# Nanobody mutations against a Paracoccaceae STAS domain-containing protein

Target sequence: MVSGISLPENLDLGGASAFAEQLLGLRGENLGLDASAVQRLSGVGLEVLVAAALQWRADGKALEIIGWSEAALQALETLGASPSELFDEV

Starting nanobody (numbered sequentially, like the target): EVQLQASGGGLVQAGGSLRLSCAASRSLEDFFLMGWYRQAPGKQRELVASIFRGGGPIYPDSVKGRFAISRDNAENTVYLQMNSLKPEDTAVYYCNTVESGLRQFWGQGTQVTVSS

Predicted structure:
Amino acid sequence: MVSGISLPENLDLGGASAFAEQLLGLRGENLGLDASAVQRLSGVGLEVLVAAALQWRADGKALEIIGWSEAALQALETLGASPSELFDEV
Amino acid sequence: EVQLQASGGGLVQAGGSLRLSCAASRSLEDFFLMGWYRQAPGKQRELVASIFRGGGPIYPDSVKGRFAISRDNAENTVYLQMNSLKPEDTAVYYCNTVESGLRQFWGQGTQVTVSS
């Protein structure tokens, strides 16, 4: 696994936009995202993560998200998603 | 397999409204994310609205306040209510669903044309 980066504490409107720009600069290699610091995750934030996962797959690279904080897991459940739905591996 | 049937497009005057429908061949509960995209000639396909299975609709600034995504799980149908339409909203509109493993399904598209 190539070393990864941490997700910001706040993945909502403003934080999600800044993080999306950061991700664009990291394209081209396998990437790990550490979700342990996340305190707020909105639909906008989750959309950024889904879009990134789709982009990495289109690039032929792996994107892995690990260490989901309790707050992030709660937000995923509220949005009707789970980590396994987003990042199941064959 | 999933089939998505988009409908409700047409010709409308600027300032008008349309409601697009996307009927899915499977339960909407199977998809964690559903959405509408559009593509004008010579442009890239862009997100117009999306909604997670649990809610939380998402809109780009260009349509926020004018468009509303919703769904009817009993009818397996996703809707896009488009109000205050502008000529720049002219495009083919596509519905999309995403299921576990990031598998995407796309509808055929429905043309929306907004005249001035």

All structures and binding outcomes here are computed predictions, and none was checked by experiment.

## Ile58Ser + Ser100Ala

In the starting nanobody, Ile58 in CDR2 rested against target Gly43, Val44 and Glu47, while Ser100 in CDR3 touched target Glu85. Changing both was expected to hurt binding badly, and no reliable pose emerged. Serine may have left a greasy helix surface uncovered, though the alanine could also have been responsible.

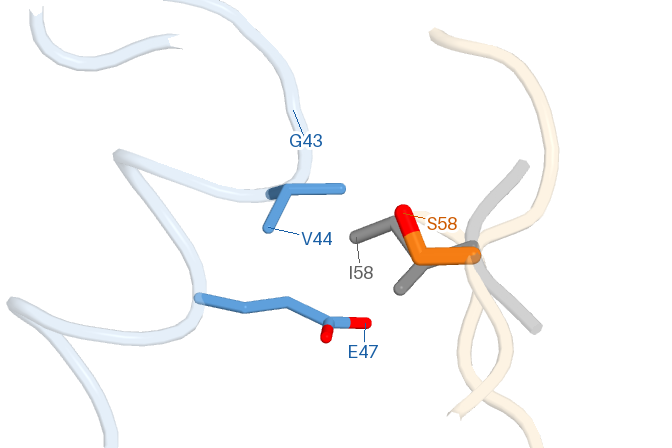
Ile58Ser with target Gly43, Val44 and Glu47; close-ups show old side chains in gray, new ones in orange and the target in blue. Throughout, dashed lines are the polar contacts of just the one model drawn; some don't hold up in repeat predictions, and the text doesn't count them.

## Ile58Val + Gln104Glu

This mutant trimmed the same Ile58 and put a charge on CDR3's Gln104, which lay against target Leu54. The pair was expected to help and became the running best. Val58 and Glu104 kept their predecessors' partners, and binder Ser50 gained a hydrogen bond to target Glu47. Valine preserved a branched, nonpolar contact, but neither mutation could be credited alone.

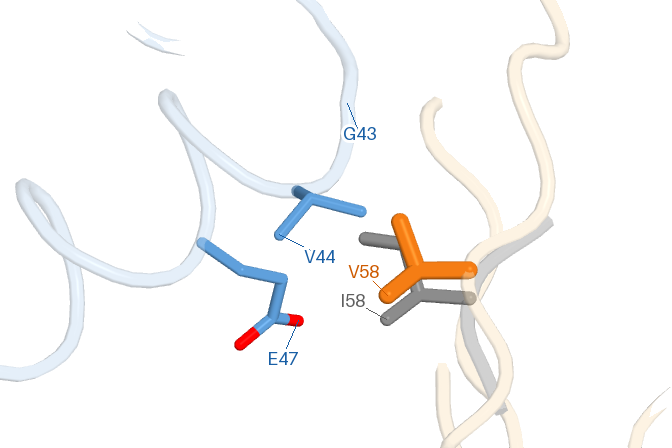
Ile58Val beside target Gly43, Val44 and Glu47.

## Gly55Ala

Gly55 in CDR2 only grazed target Leu79. Even one added methyl group was expected to hurt severely, leaving no dependable pose. So light a contact did not explain that; the loop may have needed a backbone turn that glycine adopts most easily.

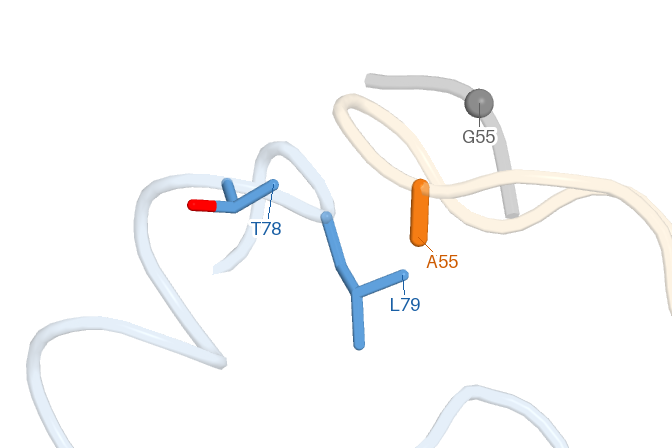
Gly55Ala overlaid near target Thr78 and Leu79.

## Gly55Ile

Here the same glycine, at the edge of target Leu79, received a larger hydrophobic side chain. This too was expected to hurt greatly. The complex could not be modelled with confidence, consistent with a turn that had little tolerance for side chains.

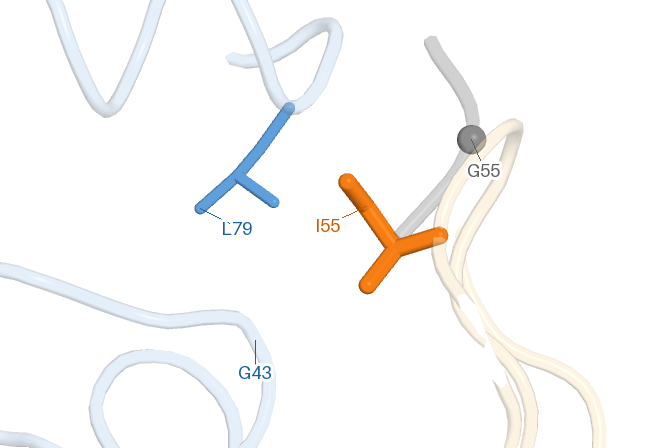
Gly55Ile with target Gly43 and Leu79.

## Leu102Gly + Glu104Asp

In CDR3, Leu102 nestled against target Ala53, Leu54 and Leu86 and hydrogen-bonded through its backbone to target Arg57. Glu104 also touched target Leu54. Shortening both was expected to hurt heavily, with no credible pose. Stripping leucine from a hydrophobic patch was a plausible cause, although the aspartate's share was unknown.

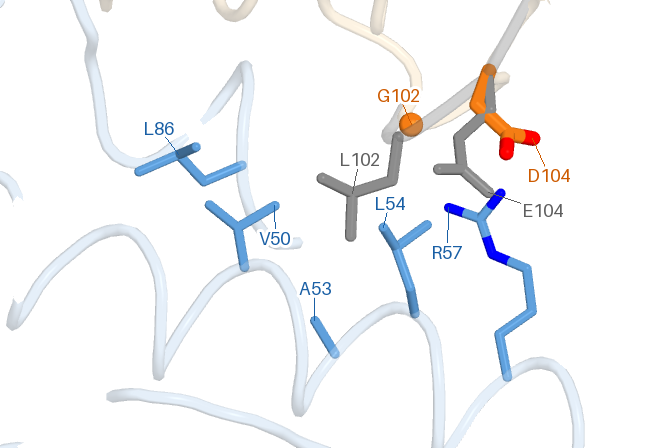
Leu102Gly + Glu104Asp overlaid by target Val50, Ala53, Leu54, Arg57 and Leu86.

## Gly54His + Leu102Asn

Gly54 in CDR2 made a backbone-to-backbone hydrogen bond with target Leu79, and Leu102 covered the patch around target Leu86. The mutant was expected to hurt a great deal and gave no trustworthy pose. Histidine could have crowded the backbone pairing, or asparagine's polar amide could have suited the patch poorly.

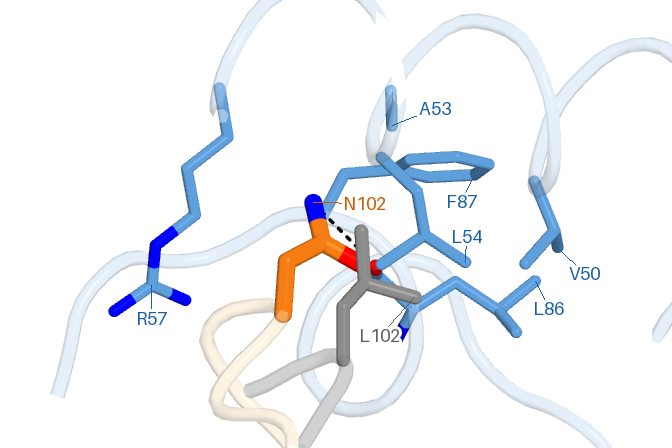
Leu102Asn among target Val50, Ala53, Leu54, Arg57, Leu86 and Phe87.

## Glu99Gly

Glu99 in CDR3 had no lasting contact with the target. Removing its side chain was expected to help, so Gly99 joined the running best.

The glycine just brushed target Glu85, and binder Phe32 picked up target Ala81. Meanwhile, binder Ser50 lost its bond to target Glu47, and binder Leu102 slipped off target Leu54. Removing a negative charge near target Glu85 may have eased repulsion, or glycine may have let the loop settle differently.

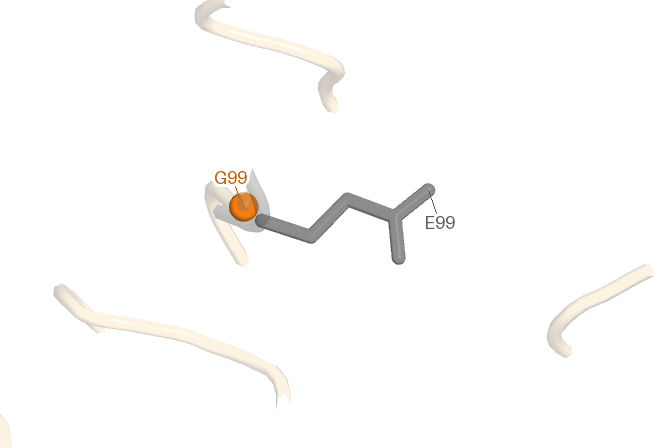
Glu99Gly, with no target residue close enough to draw.

## Phe32Val

The CDR1 ring of Phe32 lay against target Val50, Ala81, Glu85 and Leu86. Valine was expected to help here and was carried forward.

It gave up target Val50 but kept the rest, while binder Gly101 and Leu102 gained backbone hydrogen bonds to the backbone of target Leu86. The smaller side chain probably let CDR3 draw closer, so a mutation in one loop could pay off in another.

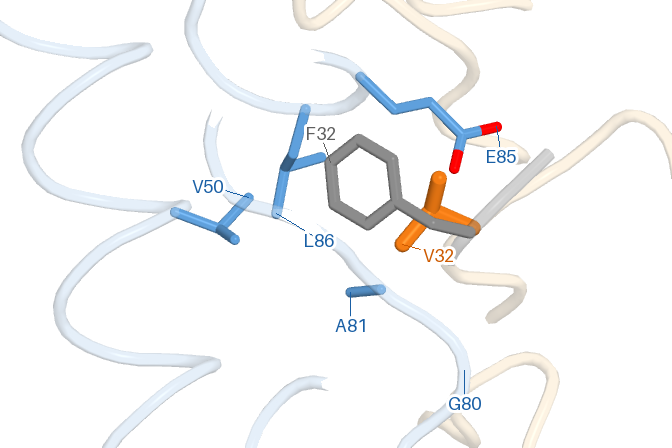
Phe32Val with target Val50, Gly80, Ala81, Glu85 and Leu86.

## Asp30Glu

Asp30 in CDR1 made no persistent target contact. Lengthening it was expected to make little difference, and the running best kept aspartate. Glu30 found no steady partner either, as one might expect for a like-for-like swap outside the interface.

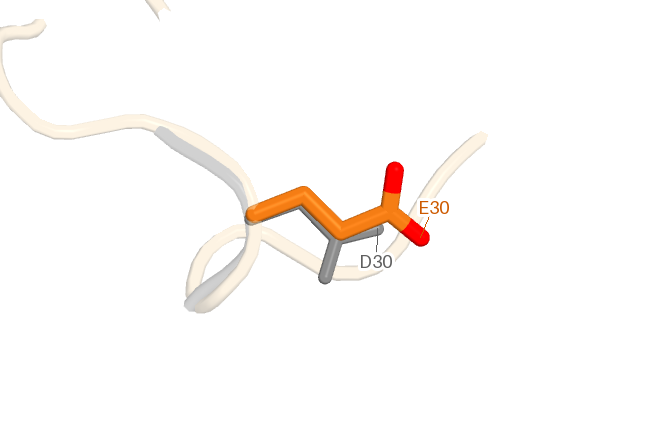
Asp30Glu, with no target residue within drawing range.

## Gly56Ala + Ser100Lys

Gly56 in CDR2 skimmed target Gly43 and Leu79, and Ser100 sat against target Glu85. Together, these mutations were expected to help, and both entered the running best.

Ala56 only brushed target Leu79, whereas Lys100 lay along target Glu85 and reached target Val90. Lysine's long chain and positive charge plausibly suited this acidic stretch, though no salt bridge appeared and its effect was not separated from alanine's.

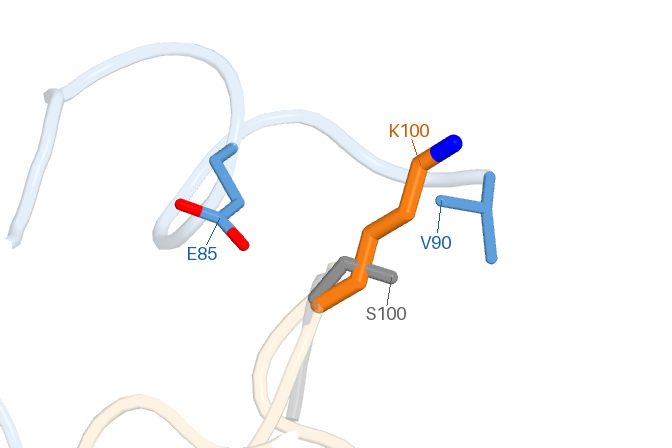
Ser100Lys next to target Glu85 and Val90.

## Phe52Lys

Phe52 in CDR2 pressed against target Gly43, Leu46 and Leu79. Lysine was expected to hurt substantially. The nanobody adopted a different pose, with Lys52 forming a salt bridge to target Asp88. The original nonpolar site probably favored a flat hydrophobic ring and offered little to a charge.

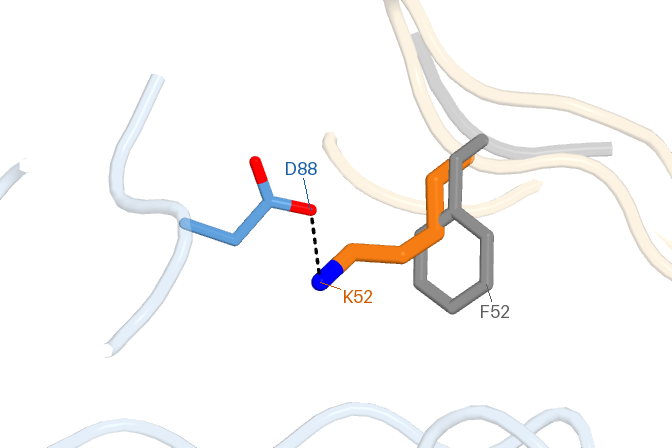
An overlay of Phe52Lys with target Asp88.

## Leu33Phe

Leu33 in CDR1 made only glancing contact with target Glu47 and Val50. Enlarging it was expected to hurt markedly. Phe33 barely reached target Glu47, while binder Phe52 gained contact with target Glu47 and Val50. The new ring may have nudged its neighbor out of place, but the contacts did not account for so large a setback.

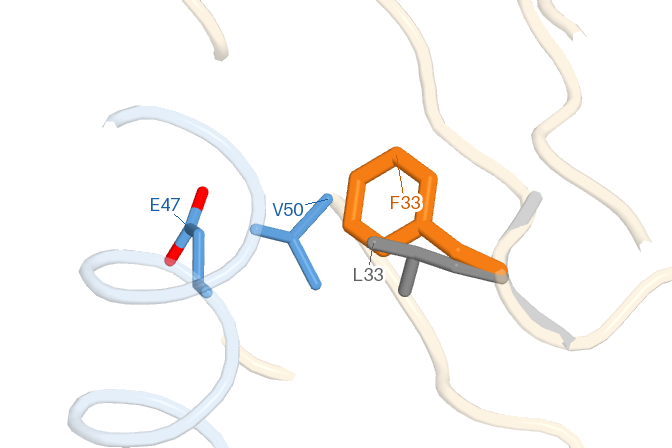
Leu33Phe near target Glu47 and Val50.

## Val32Leu + Gly54Trp

Val32 now touched target Ala81 and Leu86, while Gly54 still paired with the backbone of target Leu79. Adding bulk at both was expected to hurt badly, and no convincing pose remained. Tryptophan may have blocked the close backbone approach, though leucine could have contributed.

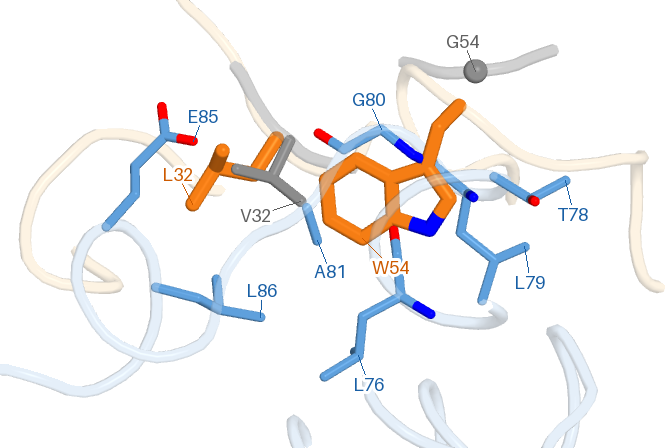
Val32Leu + Gly54Trp overlaid by target Leu76, Thr78, Leu79, Gly80, Ala81, Glu85 and Leu86.

## Phe52Tyr + Val58Leu

Phe52 occupied its site by target Gly43, Leu46 and Leu79, and Val58 rested on target Gly43 and Val44. These conservative swaps were expected to hurt, although less than the severe cases.

Tyr52 kept the ring's packing and added hydrogen bonding to the target backbone at Gly43 and Glu47. Leu58 touched target Val44 and Glu47, and binder Leu102 reached target Val50. However, the bond from binder Ser50 to target Glu47, which had returned in the running best, disappeared. Either the hydroxyl or leucine's different branching may have disturbed the fit.

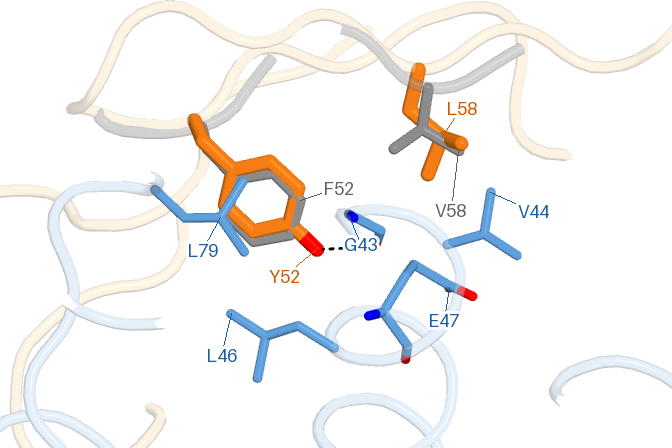
Phe52Tyr + Val58Leu with target Gly43, Val44, Leu46, Glu47 and Leu79.

## Leu102Glu

By now, Leu102 sat against target Ala53, Leu86 and Phe87, with its backbone hydrogen-bonded to target Arg57 and Leu86. Glutamate alone was expected to hurt severely and yielded no reliable pose. Despite the nearby arginine, burying a carboxylate in this greasy patch was probably too costly.

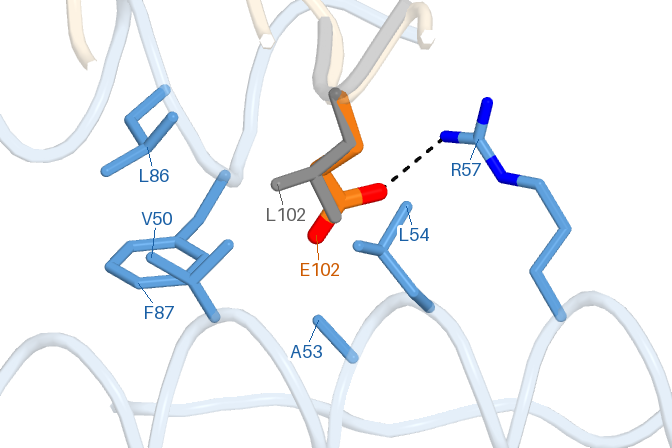
Leu102Glu among target Val50, Ala53, Leu54, Arg57, Leu86 and Phe87.

## Val98Arg + Arg103Pro

In CDR3, Val98 lightly touched target Val50, Leu54 and Leu86, and Arg103 grazed target Arg57 and Val90. The combination was expected to hurt greatly, with no dependable pose. Arginine may have crowded a nonpolar space, while proline may have distorted the neighboring backbone bonds.

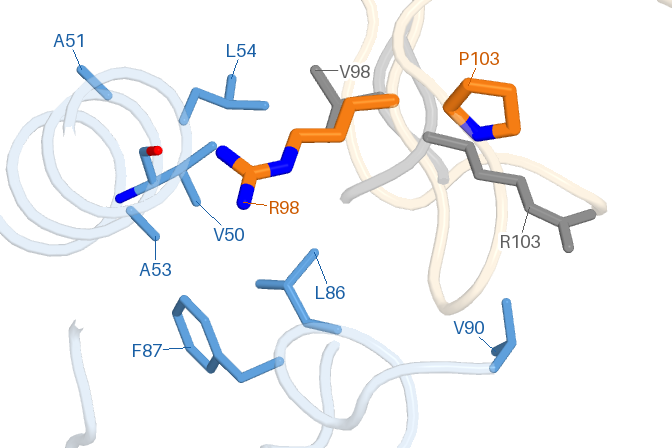
Val98Arg + Arg103Pro overlaid by target Val50, Ala51, Ala53, Leu54, Leu86, Phe87 and Val90.

## Phe52Ile + Val98Ile

Isoleucine replaced both Phe52, against target Gly43, Leu46 and Leu79, and Val98, at the fringe of target Val50, Leu54 and Leu86. The mutant was expected to hurt heavily and could not be placed confidently. Both positions stayed hydrophobic, suggesting that shape mattered at one or both.

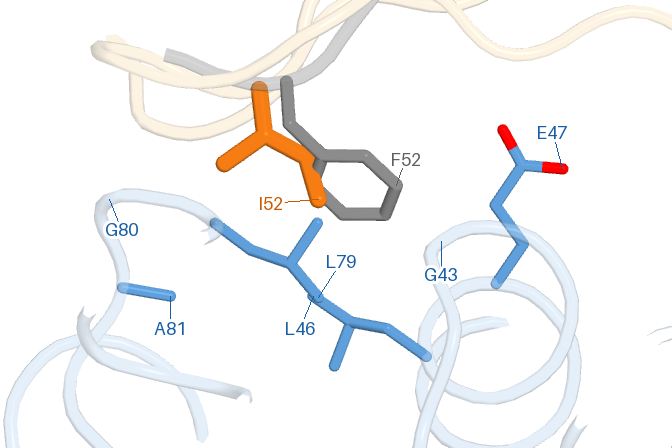
Phe52Ile with target Gly43, Leu46, Glu47, Leu79, Gly80 and Ala81.

## Val98Arg

This mutant changed only Val98, with its faint contacts to target Val50, Leu54 and Leu86. Arginine was expected to hurt badly even without the proline.

Arg98 merely brushed target Leu54. Binder Phe52 gained target Glu47, and binder Leu102 gained target Val50 and Leu54. But binder Val32 left target Ala81, framework Leu47 left target Glu47, and binder Gly101 lost its backbone bond to target Leu86. The long, charged side chain seemed to have shifted the interface.

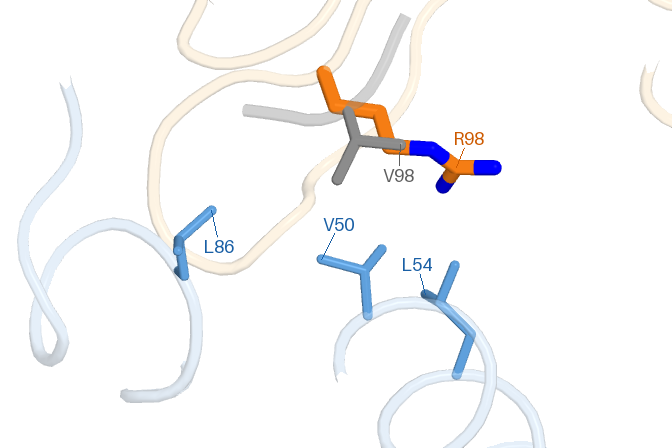
Val98Arg beside target Val50, Leu54 and Leu86.

## Gly54Asp + Leu102Phe

Gly54 held its backbone bond to target Leu79, and Leu102 filled the patch at target Ala53, Leu86 and Phe87. Replacing both was expected to hurt a great deal.

The nanobody docked differently: Asp54 formed a salt bridge with target Arg57, and Phe102 lay against target Ser3, Asn30, Leu31, Gly32 and Glu64. Either mutation could have spoiled the original fit, and the new contacts apparently did not compensate.

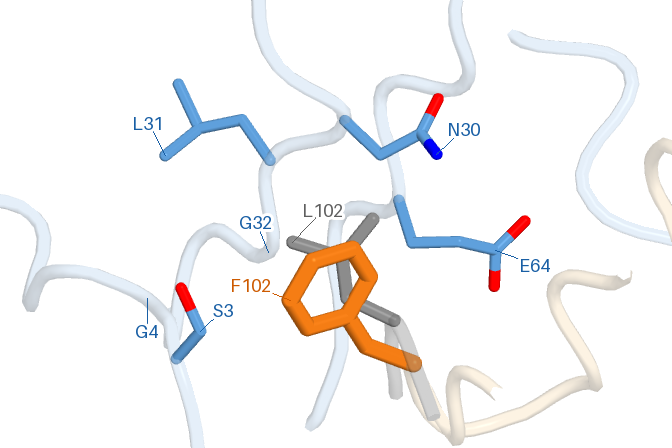
An overlay of Leu102Phe with target Ser3, Gly4, Asn30, Leu31, Gly32 and Glu64.

## What the predictions favored

The overall best carried Phe32Val + Gly56Ala + Ile58Val + Glu99Gly + Ser100Lys + Gln104Glu. It had a confidently modelled interface and was expected to bind far better than the start.

Final nanobody: EVQLQASGGGLVQAGGSLRLSCAASRSLEDFVLMGWYRQAPGKQRELVASIFRGGAPVYPDSVKGRFAISRDNAENTVYLQMNSLKPEDTAVYYCNTVGKGLREFWGQGTQVTVSS

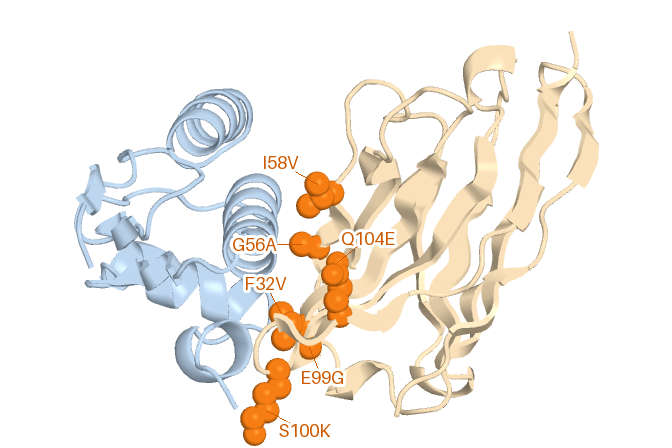
The final complex, with the target in pale blue, the nanobody in pale orange and side chains that differ from the start as orange spheres.

The predictions favored well-fitted hydrophobic side chains on the binder: Phe52 against target Gly43, Leu46 and Leu79; Leu102 against target Ala53, Leu86 and Phe87; and compact valines at 32 and 58, against target Ala81 and Leu86 and target Gly43 and Val44, respectively.

Backbone hydrogen bonds complemented that packing, from binder Gly54 to target Leu79 and from binder Gly101 and Leu102 to target Arg57 and the Glu85–Leu86 stretch. Binder Arg53, never varied, bonded to the backbone of target Gly80 and formed a salt bridge with target Glu85. Near that glutamate, the models preferred glycine to an acid at binder position 99 and accommodated lysine at 100.

They disfavored lysine at binder position 52, glutamate at 102, arginine at 98, phenylalanine at 33 and both side chains tried at 55. Replacing binder Gly54 also looked risky, although it was never changed alone. Extra hydrogen bonds or salt bridges did not rescue mutants that upset the snug fit of these loops.